# A minibinder at the surface of a Microbacterium LysM domain-containing protein

## The starting design and how it sat

The starting design was a 64-residue minibinder directed at a LysM domain-containing protein from Microbacterium. All structures and effects described here came from computation, and none was measured experimentally.

Target sequence: MSQVIGDDGGLYWERHGTLRDLGAREFARGEVTVDEDGAPVTYTVEPGDVEAVVAERLCAYPNLGSMNHRRDIHPGQVLWLTPDPETPWIPYDSPWDAPGGFAQIPYQQAIEAAGAAVDAGDVDTVRAMWNGTLKGMFATQETIDAVQKVVDSGDLDALRQLFS

Starting binder sequence: DEQNYILYLLFKFNKHEINEALTEFSKEHGGIITKDQLIEFLKREFKERFGIEPGDIDVNKFPF

Here is the predicted structure of the unmutated complex.
């Protein structure tokens, strides 16, 4: 199991890094899987679950959605309680350097729309949104080319990281 | 740079929460954000959320 530990952030993960299941409660009723040592590994979201209460139940990092590249948690999702070792995180630049300045709100809206298409498994829509809207917001060709490779691959796990 | 990697990971783990704050920051600044304003925003967020006073911020490292 890998943990995110920085030079000074080693203390940060140690404060939140020991995962324990303190037991089901209102707003945190999902099933927990454990590793060979009994430590929690994943949590399956149930209707009515609240992200903060789930994190408290499991002694997990509180932003479970963001850690799983999701804006919100939804019933049926399987959340990794530490970074998923099967899905390496990929580097990603944003269009902060757009000519005329960073139009953050239209960009965030486009990212959220593409993310919804990723959640639906709709690669064709993701590709249409990238080519039709998102690509034009970027100023740096190197970034455009890198994102284009992922879009062309249709790899939904990688697309979820990019458009989350 | 080790500090930038740590800041990148902290950003990623809190991306949607930080981006919500960035949206409010963007509204306060008329919807168009300059590089200097992005740096100011990131320094504020890292201090408020994690107690970190970052040195030089490389804006390219942050996947807004």
């Amino acid at each position: 199991m890998s943990q995110v530990i920085g030079d000074d952030g080693g203390l940060y993960w140690e404060r939140h890094g020991t995962l324990r299941d303190l037991g089901a409660r209102e707003f945190a009723r999902g099933e927990v899987t454990v590793d060979e040592d009994g430590a929690p590994v994943t949590y399956t979201v149930e209707p009515g679950d609240v992200e903060a209460v789930v994190a408290e139940r499991l002694c997990a990092y509180p932003n479970l959605g963001s850690m799983n590249h999701r804006r919100d948690i939804h019933p049926g999702q399987v959340l990794w309680l530490t970074p998923d070792p099967e899905t390496p995180w990929i580097p990603y630049d944003s269009p902060w350097d757009a000519p005329g300045g960073f139009a953050q709100i239209p960009y965030q809206q486009a990212i959220e729309a593409a993310g919804a298409a990723v959640d639906a498994g709709d690669v064709d829509t993701v590709r249409a949104m990238w080519n039709g809207t998102l690509k034009g917001m970027f100023a740096t060709q190197e970034t455009i080319d890198a994102v284009q490779k992922v879009v062309d691959s249709g790899d939904l796990d990688a697309l979820r990281q990019l458009f989350s | 740079d080790e500090q930038n990697y740590i800041l990148y990971l902290l950003f990623k783990f809190n991306k949607h929460e930080i981006n919500e704050a960035l949206t409010e920051f963007s509204k306060e600044h008329g919807g168009i954000i300059t590089k200097d304003q992005l740096i100011e925003f990131l320094k504020r967020e890292f201090k408020e959320r994690f107690g970190i006073e970052p040195g030089d911020i490389d804006v390219n490292k942050f996947p807004f």

The binder's first helix lay along the target. Its Phe13 rested against target Val4, Trp13, Tyr61, Met67 and Pro83, while its Asn14, Lys15 and His16 made hydrogen bonds nearby. Farther along, binder Leu22, Thr23, Ser26 and Lys27 covered target Gln104 and Ile105. The following loop paired with the backbone of target Phe102, and the second helix and tail reached target Tyr92, Ser94 and Trp96.

Each new design carried one or two swaps in the binder and was compared with the working design, the best so far.

## Helix 1 and the loop that follows it

The swap p.Ser26Asp was strongly disfavored by the calculation. Binder Ser26 had sat against target Gln104 and Ile105, and with aspartate the binder could not be placed reliably. A carboxylate is costly to strip of water, which may have made it a poor neighbor for the isoleucine.

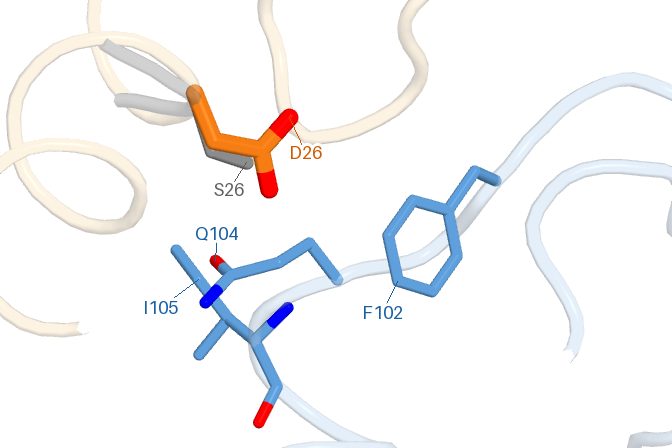
The p.Ser26Asp swap overlaid on the earlier pose near target Phe102, Gln104 and Ile105, with the old side chain gray, the new one orange and target residues blue. The close-ups each come from a single predicted structure, whose polar contacts are dashed; a bond that most other predictions lack is treated as absent in the text.

With p.Lys15Leu, the modelled interface deteriorated sharply. Binder Lys15 had hydrogen-bonded to the backbone of Ser164, the target's last residue, and the leucine design had no dependable pose. Leucine's side chain cannot donate a hydrogen bond, and it lacks a positive charge to complement the nearby end of the target chain.

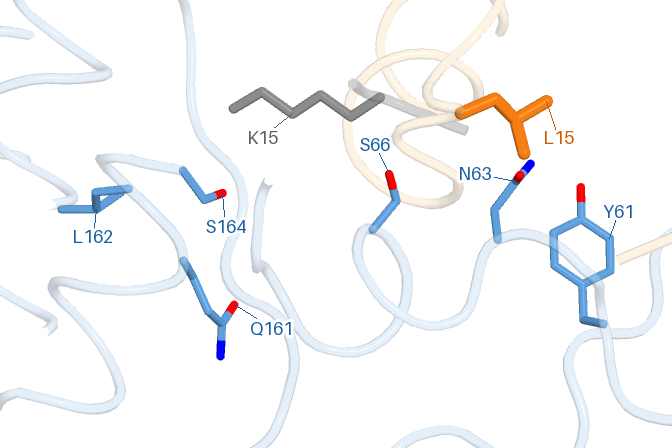
The p.Lys15Leu swap overlaid on the earlier pose near target Ser66, Gln161 and Ser164.

A design combining p.Lys12Asn and p.Ile32Val was far inferior by the score. Binder Lys12 had only grazed target Ser66, His69 and Gln161, whereas binder Ile32 had lain against target Gly101 and Ala103. Valine might have covered that loop less well, but no clear binding mode emerged, and the effects of the swaps could not be separated.

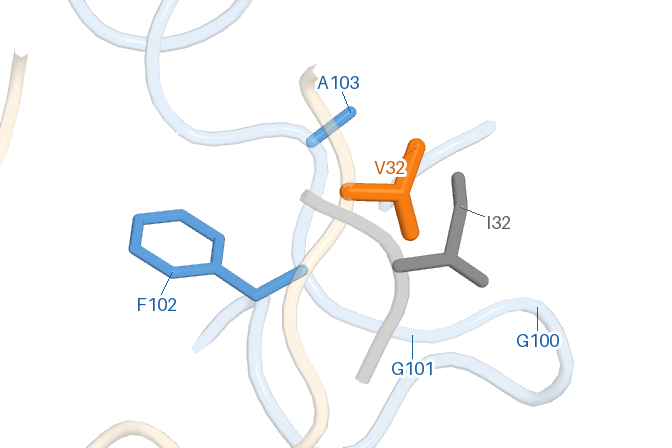
The p.Ile32Val swap beside target Gly101, Phe102 and Ala103.

Made alone, p.Ile32Gly was heavily disfavored by the calculation. It removed the side chain that had covered target Gly101 and Ala103, and the placement of the binder became uncertain. Such small target residues leave a shallow surface that a larger nonpolar group can cover. Glycine may also have made the binder's loop too flexible.

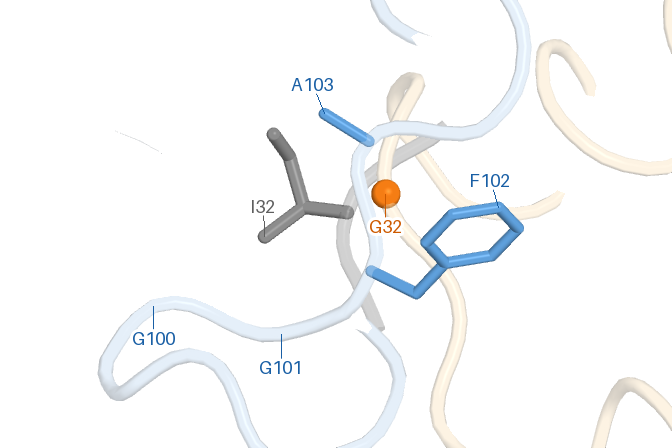
The p.Ile32Gly swap beside target Gly101, Phe102 and Ala103.

Pairing p.Lys15Ser with p.Ile52Gly made the modelled interface deteriorate greatly, leaving no trustworthy pose. Serine was probably too short to reach the backbone of target Ser164 as lysine had. Binder Ile52 had made no lasting contact with the target, but glycine there could have loosened the binder's own fold, so either swap might have been responsible.

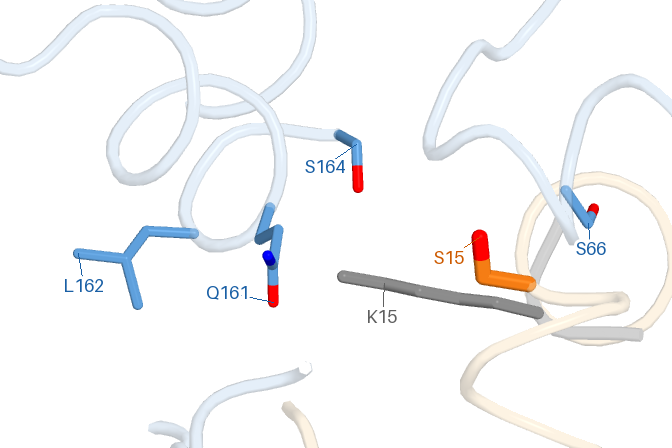
The p.Lys15Ser swap overlaid on the earlier pose near target Ser66, Gln161 and Ser164.

The p.Ser26Met design was much inferior by the score. Serine's contacts with target Gln104 and Ile105 again gave way to an unresolved pose. Since both a charged and a nonpolar replacement had fared badly, charge alone seemed an insufficient explanation. Both were larger than serine, suggesting that there was little room here.

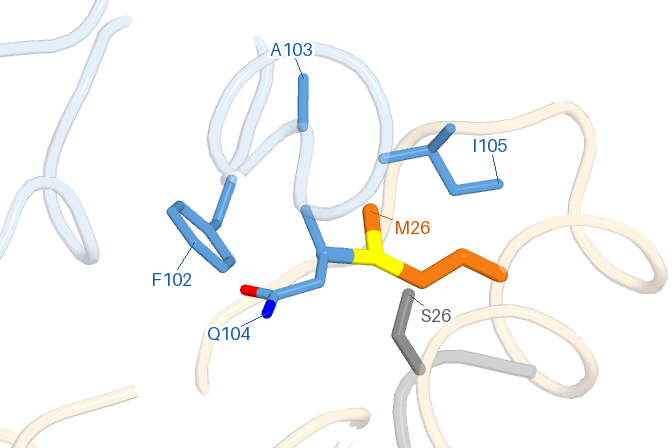
The p.Ser26Met swap beside target Phe102, Gln104 and Ile105.

For p.Thr23Leu, the modelled interface deteriorated severely. Binder Thr23 had both hydrogen-bonded to target Gln104 and leaned on target Ile105. Leucine kept a nonpolar surface but gave up the hydroxyl and added bulk. Either change could have explained why the model no longer settled on a binding mode.

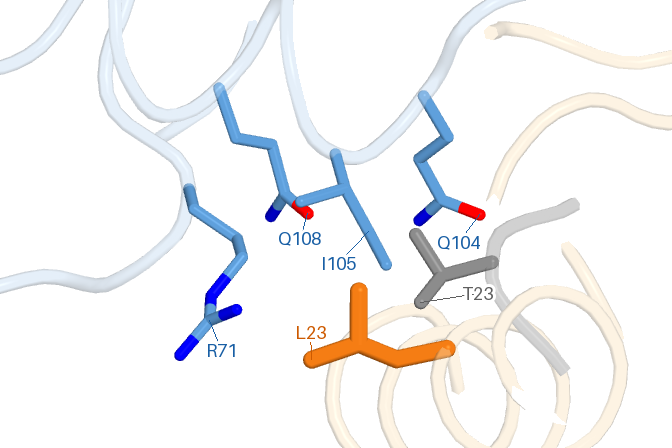
The p.Thr23Leu swap near target Gln104, Ile105 and Gln108.

Together, p.Leu22Gly and p.Lys27Met were strongly disfavored by the calculation. Binder Leu22 had rested on target Gln104 and binder Lys27 on target Ile105, and their replacements only brushed those partners. Binder Phe64 gained contact with target Gln104 but left target Ser94, and binder Leu9 left target Val4. Thinner packing was a plausible cause, as was glycine's tendency to destabilize helices, though neither swap was tried alone.

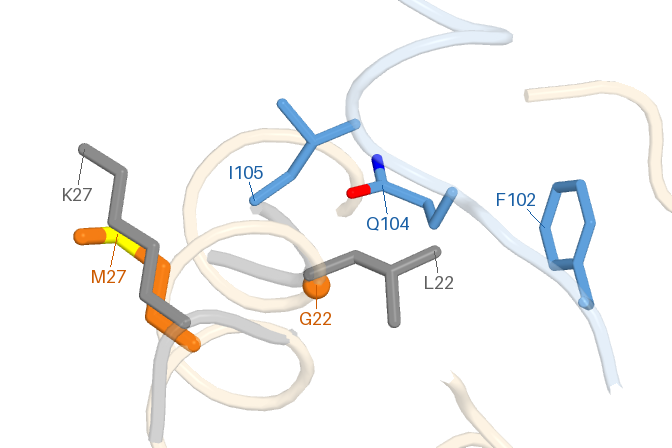
The p.Leu22Gly and p.Lys27Met swaps near target Phe102, Gln104 and Ile105.

The swap p.Lys15His proved far inferior by the score. Lysine's hydrogen bond to the backbone of target Ser164 gave way to glancing contact with target Ser66 and Ser164. Binder Leu9 also lost target Val4, and binder Phe13 lost target Trp13. Histidine can donate hydrogen bonds but is shorter and mostly uncharged. Taken with leucine and serine, it suggested that lysine's reach, its charge or both mattered.

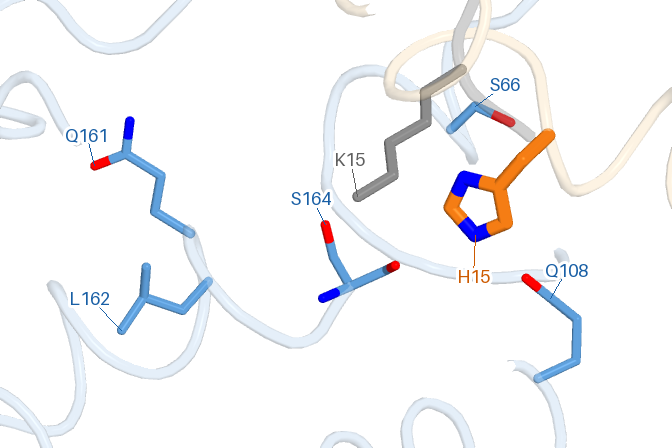
The p.Lys15His swap near target Ser66, Gln161 and Ser164.

## The binder's tail and the face of helix 1

With p.Phe62Trp in the tail, the modelled interface deteriorated drastically. Binder Phe62 had made only marginal contact with target Ser94, yet the tryptophan design could not be positioned with confidence. The contacts did not explain this, although the larger ring may have disturbed the binder's own packing.

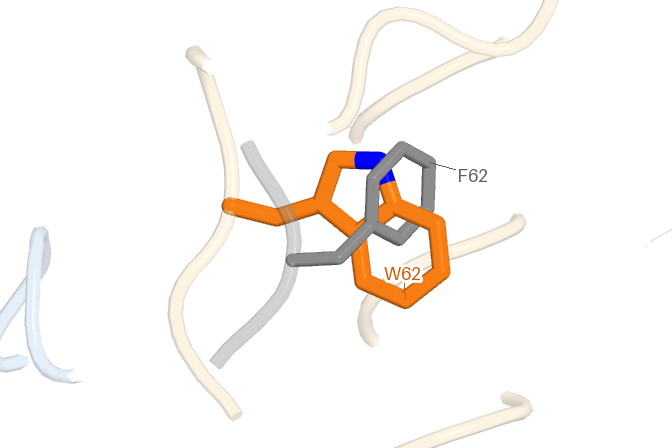
The p.Phe62Trp swap, with no target residue close enough to be drawn.

In the first helix, p.Asn14Gly was disfavored by the calculation by a wide margin. Binder Asn14 had hydrogen-bonded to target Tyr61 and Asn63, and the glycine design had no reliable pose. Removing the side chain probably cost a polar anchor, and the extra backbone freedom may have weakened the helix too.

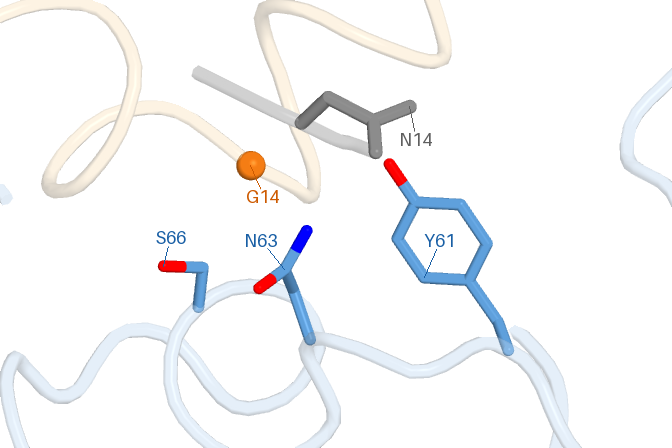
The p.Asn14Gly swap beside target Tyr61, Asn63 and Ser66.

The combination of p.Ile6Phe and p.Glu17Asp was greatly inferior by the score. Binder Ile6 had just skimmed target Gly6. Binder Glu17 had touched target Asn63 and hydrogen-bonded to target Ser66, while lying near the like charge of target Glu51. Aspartate kept that charge with less reach, and phenylalanine added bulk, but with the pose undetermined neither could be singled out.

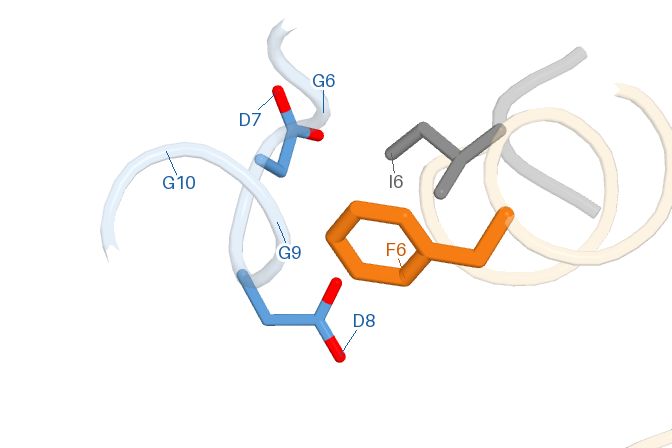
The p.Ile6Phe swap overlaid on the earlier pose near target Gly6, Asp7 and Asp8.

On its own, p.Thr23Val caused the modelled interface to deteriorate steeply. Threonine's hydrogen bond to target Gln104 and its packing against target Ile105 dwindled to faint contact with both. Valine has nearly the shape of threonine, with a methyl in place of the hydroxyl. This pointed to the missing hydroxyl, more than to bulk, as the fault shared with leucine.

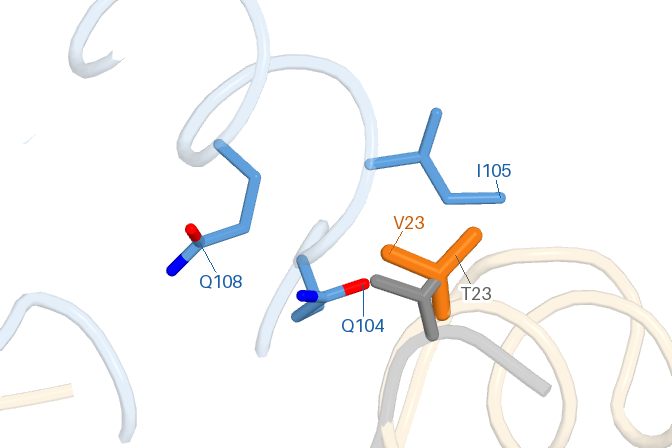
The p.Thr23Val swap near target Gln104, Ile105 and Gln108.

The design with p.Lys12Arg and p.Asn14His was favored by the calculation. Binder Arg12 rested on target His69, which lysine had only grazed. Binder His14 retained the hydrogen bond to target Tyr61 and lay against both Tyr61 and Asn63, although the bond to Asn63 was absent in this model. Binder His16 now reached target Ser66 with a side-chain hydrogen bond instead of a backbone one, and lost its bonds to the backbone of target Arg70 and Arg71.

Both new side chains offered broad, flat groups that can pack while remaining polar, which may have suited this partly aromatic surface. Neither could be credited alone, and both were carried forward into the new working design.

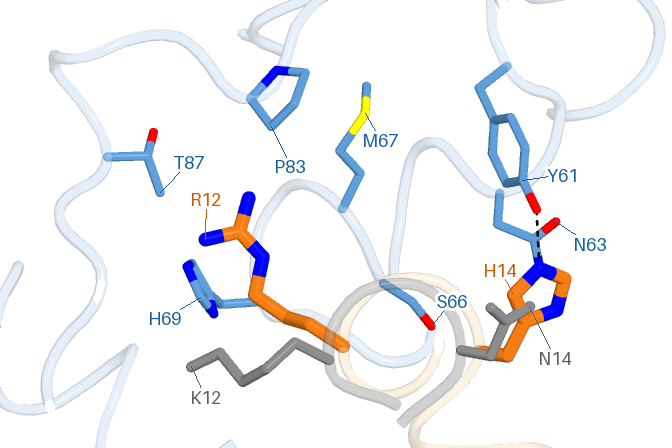
The p.Lys12Arg and p.Asn14His swaps near target Tyr61, Asn63, Ser66 and His69.

## Around the target's Trp89 to Phe102 stretch

Adding p.Tyr8Arg and p.Ile52Thr gave a design far inferior by the score. In the working design, binder Tyr8 had lain against target Trp89, whereas arginine found no stable partner. Binder position 52 made no persistent target contact before or after. The pose shifted, and binder Thr23 lost its packing on target Ile105. Loss of the aromatic contact was a plausible cause, but an effect of threonine on the binder's fold could not be excluded.

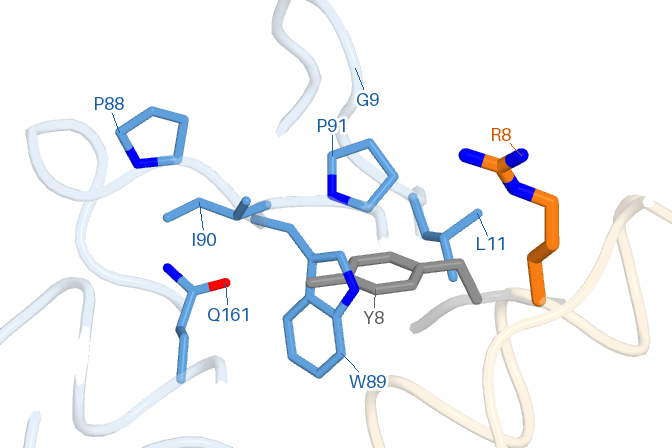
The p.Tyr8Arg swap near target Leu11, Pro88 and Trp89.

With p.Phe50Trp and p.Phe62Ala, the modelled interface deteriorated. Binder Phe50, in the second helix, had brushed target Tyr61, and tryptophan kept no regular contact. Binder Phe62 had skimmed target Tyr92 and Ser94, and alanine skimmed only Tyr92. Elsewhere, binder Asn19 lost a hydrogen bond to target Gln108 and binder Thr23 lost its packing on target Ile105. These distant losses suggested an indirect effect of one or both swaps on how the binder sat.

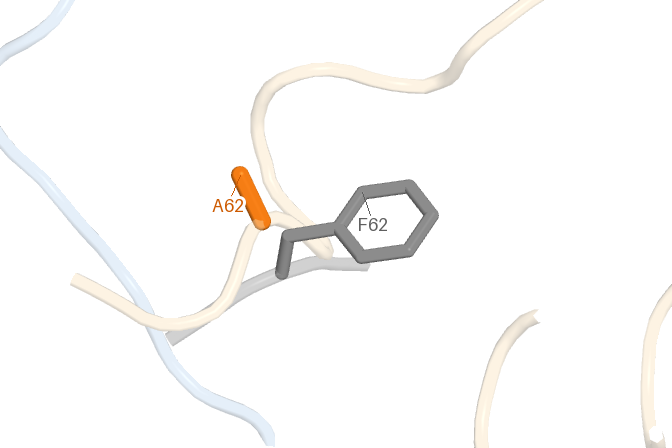
The p.Phe62Ala swap, with no target residue near enough to be shown.

Combining p.Glu17Asp with p.Phe62Ala was strongly disfavored by the calculation. Binder position 17 touched target Asn63 only lightly before and after, while binder Ala62 formed a backbone hydrogen bond to target Ser94. Other new contacts joined binder Tyr5 to target Tyr12, binder Arg12 to target Pro83, and binder Lys15 to the backbone of target Gln161.

However, binder Phe13 left target Val4, and the links from binder Asn19 to target Gln108 and binder Thr23 to target Ile105 disappeared again. The new contacts apparently did not make up for those displaced, though neither swap was isolated.

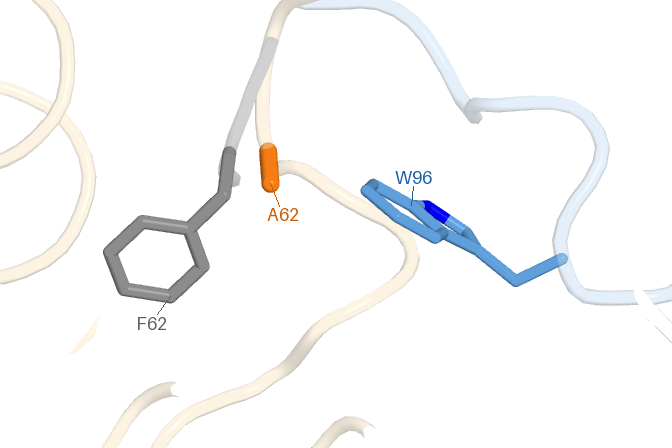
The p.Phe62Ala swap near target Trp96.

The p.Ile33Leu design was superior by the score. Like isoleucine, binder Leu33 made a backbone-to-backbone hydrogen bond with target Phe102, and the gain appeared far away, where binder Ile6 came to rest on target Tyr12. Moving the side chain's branch away from the backbone may have let the loop settle differently, but the local contacts did not explain the result. The swap was kept.

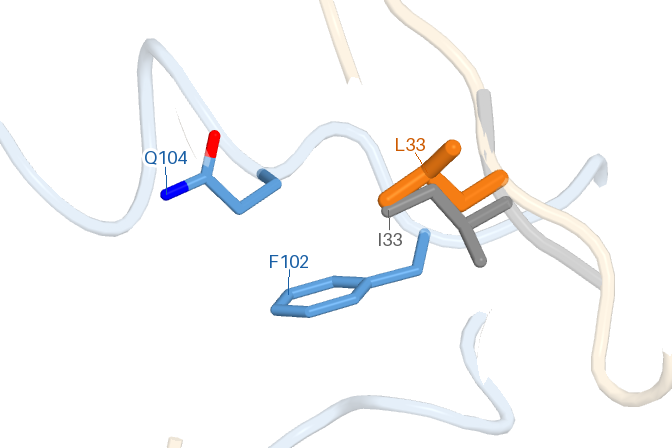
The p.Ile33Leu swap beside target Phe102 and Gln104.

## The interface as a whole

The best design overall carried p.Lys12Arg, p.Asn14His and p.Ile33Leu. It was superior to the starting design by the score, and its interface was predicted with confidence.

Final binder sequence: DEQNYILYLLFRFHKHEINEALTEFSKEHGGILTKDQLIEFLKREFKERFGIEPGDIDVNKFPF

In this model, binder Arg12 lay against target Trp89 instead of His69, so its exact partner remained uncertain. Binder His14 hydrogen-bonded to both target Tyr61 and Asn63, and binder Glu20 formed a salt bridge with target Arg71.

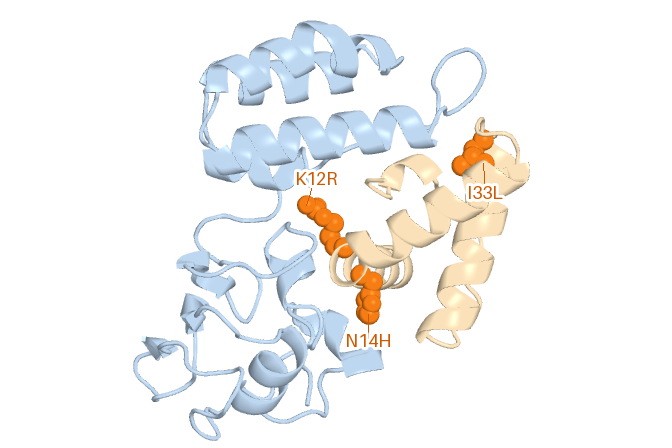
The whole final complex, with the target pale blue, the binder pale orange and the side chains that differ from the start as orange spheres.

## What this target wanted from a binder

The predictions favored precise polar contacts along the binder's first helix. These came from lysine at 15 reaching the backbone of target Ser164, threonine at 23 presenting its hydroxyl to target Gln104, and a small serine at 26 beside target Gln104 and Ile105. Position 14 did best with a hydrogen-bonding side chain facing target Tyr61 and Asn63, with histidine favored in the company of arginine at 12. In the loop, the predictions favored isoleucine at 32 over target Gly101 and Ala103, and leucine at 33 with its backbone paired to target Phe102.

The best model also set binder Tyr8 and Phe13 against target Trp89, binder His16 against target Ser66, Arg70 and Arg71, and the second helix and tail around target Trp96. Of these contacts, only that of Tyr8 was probed by a swap, and only as part of a pair.

The predictions argued against glycine at contact positions, larger side chains at 26, loss of the hydroxyl at 23, and shorter, uncharged residues at 15. They also counseled caution at binder Phe50, Ile52 and Phe62. These had little direct contact with the target, yet every design that altered them was disfavored, although only position 62 was changed alone.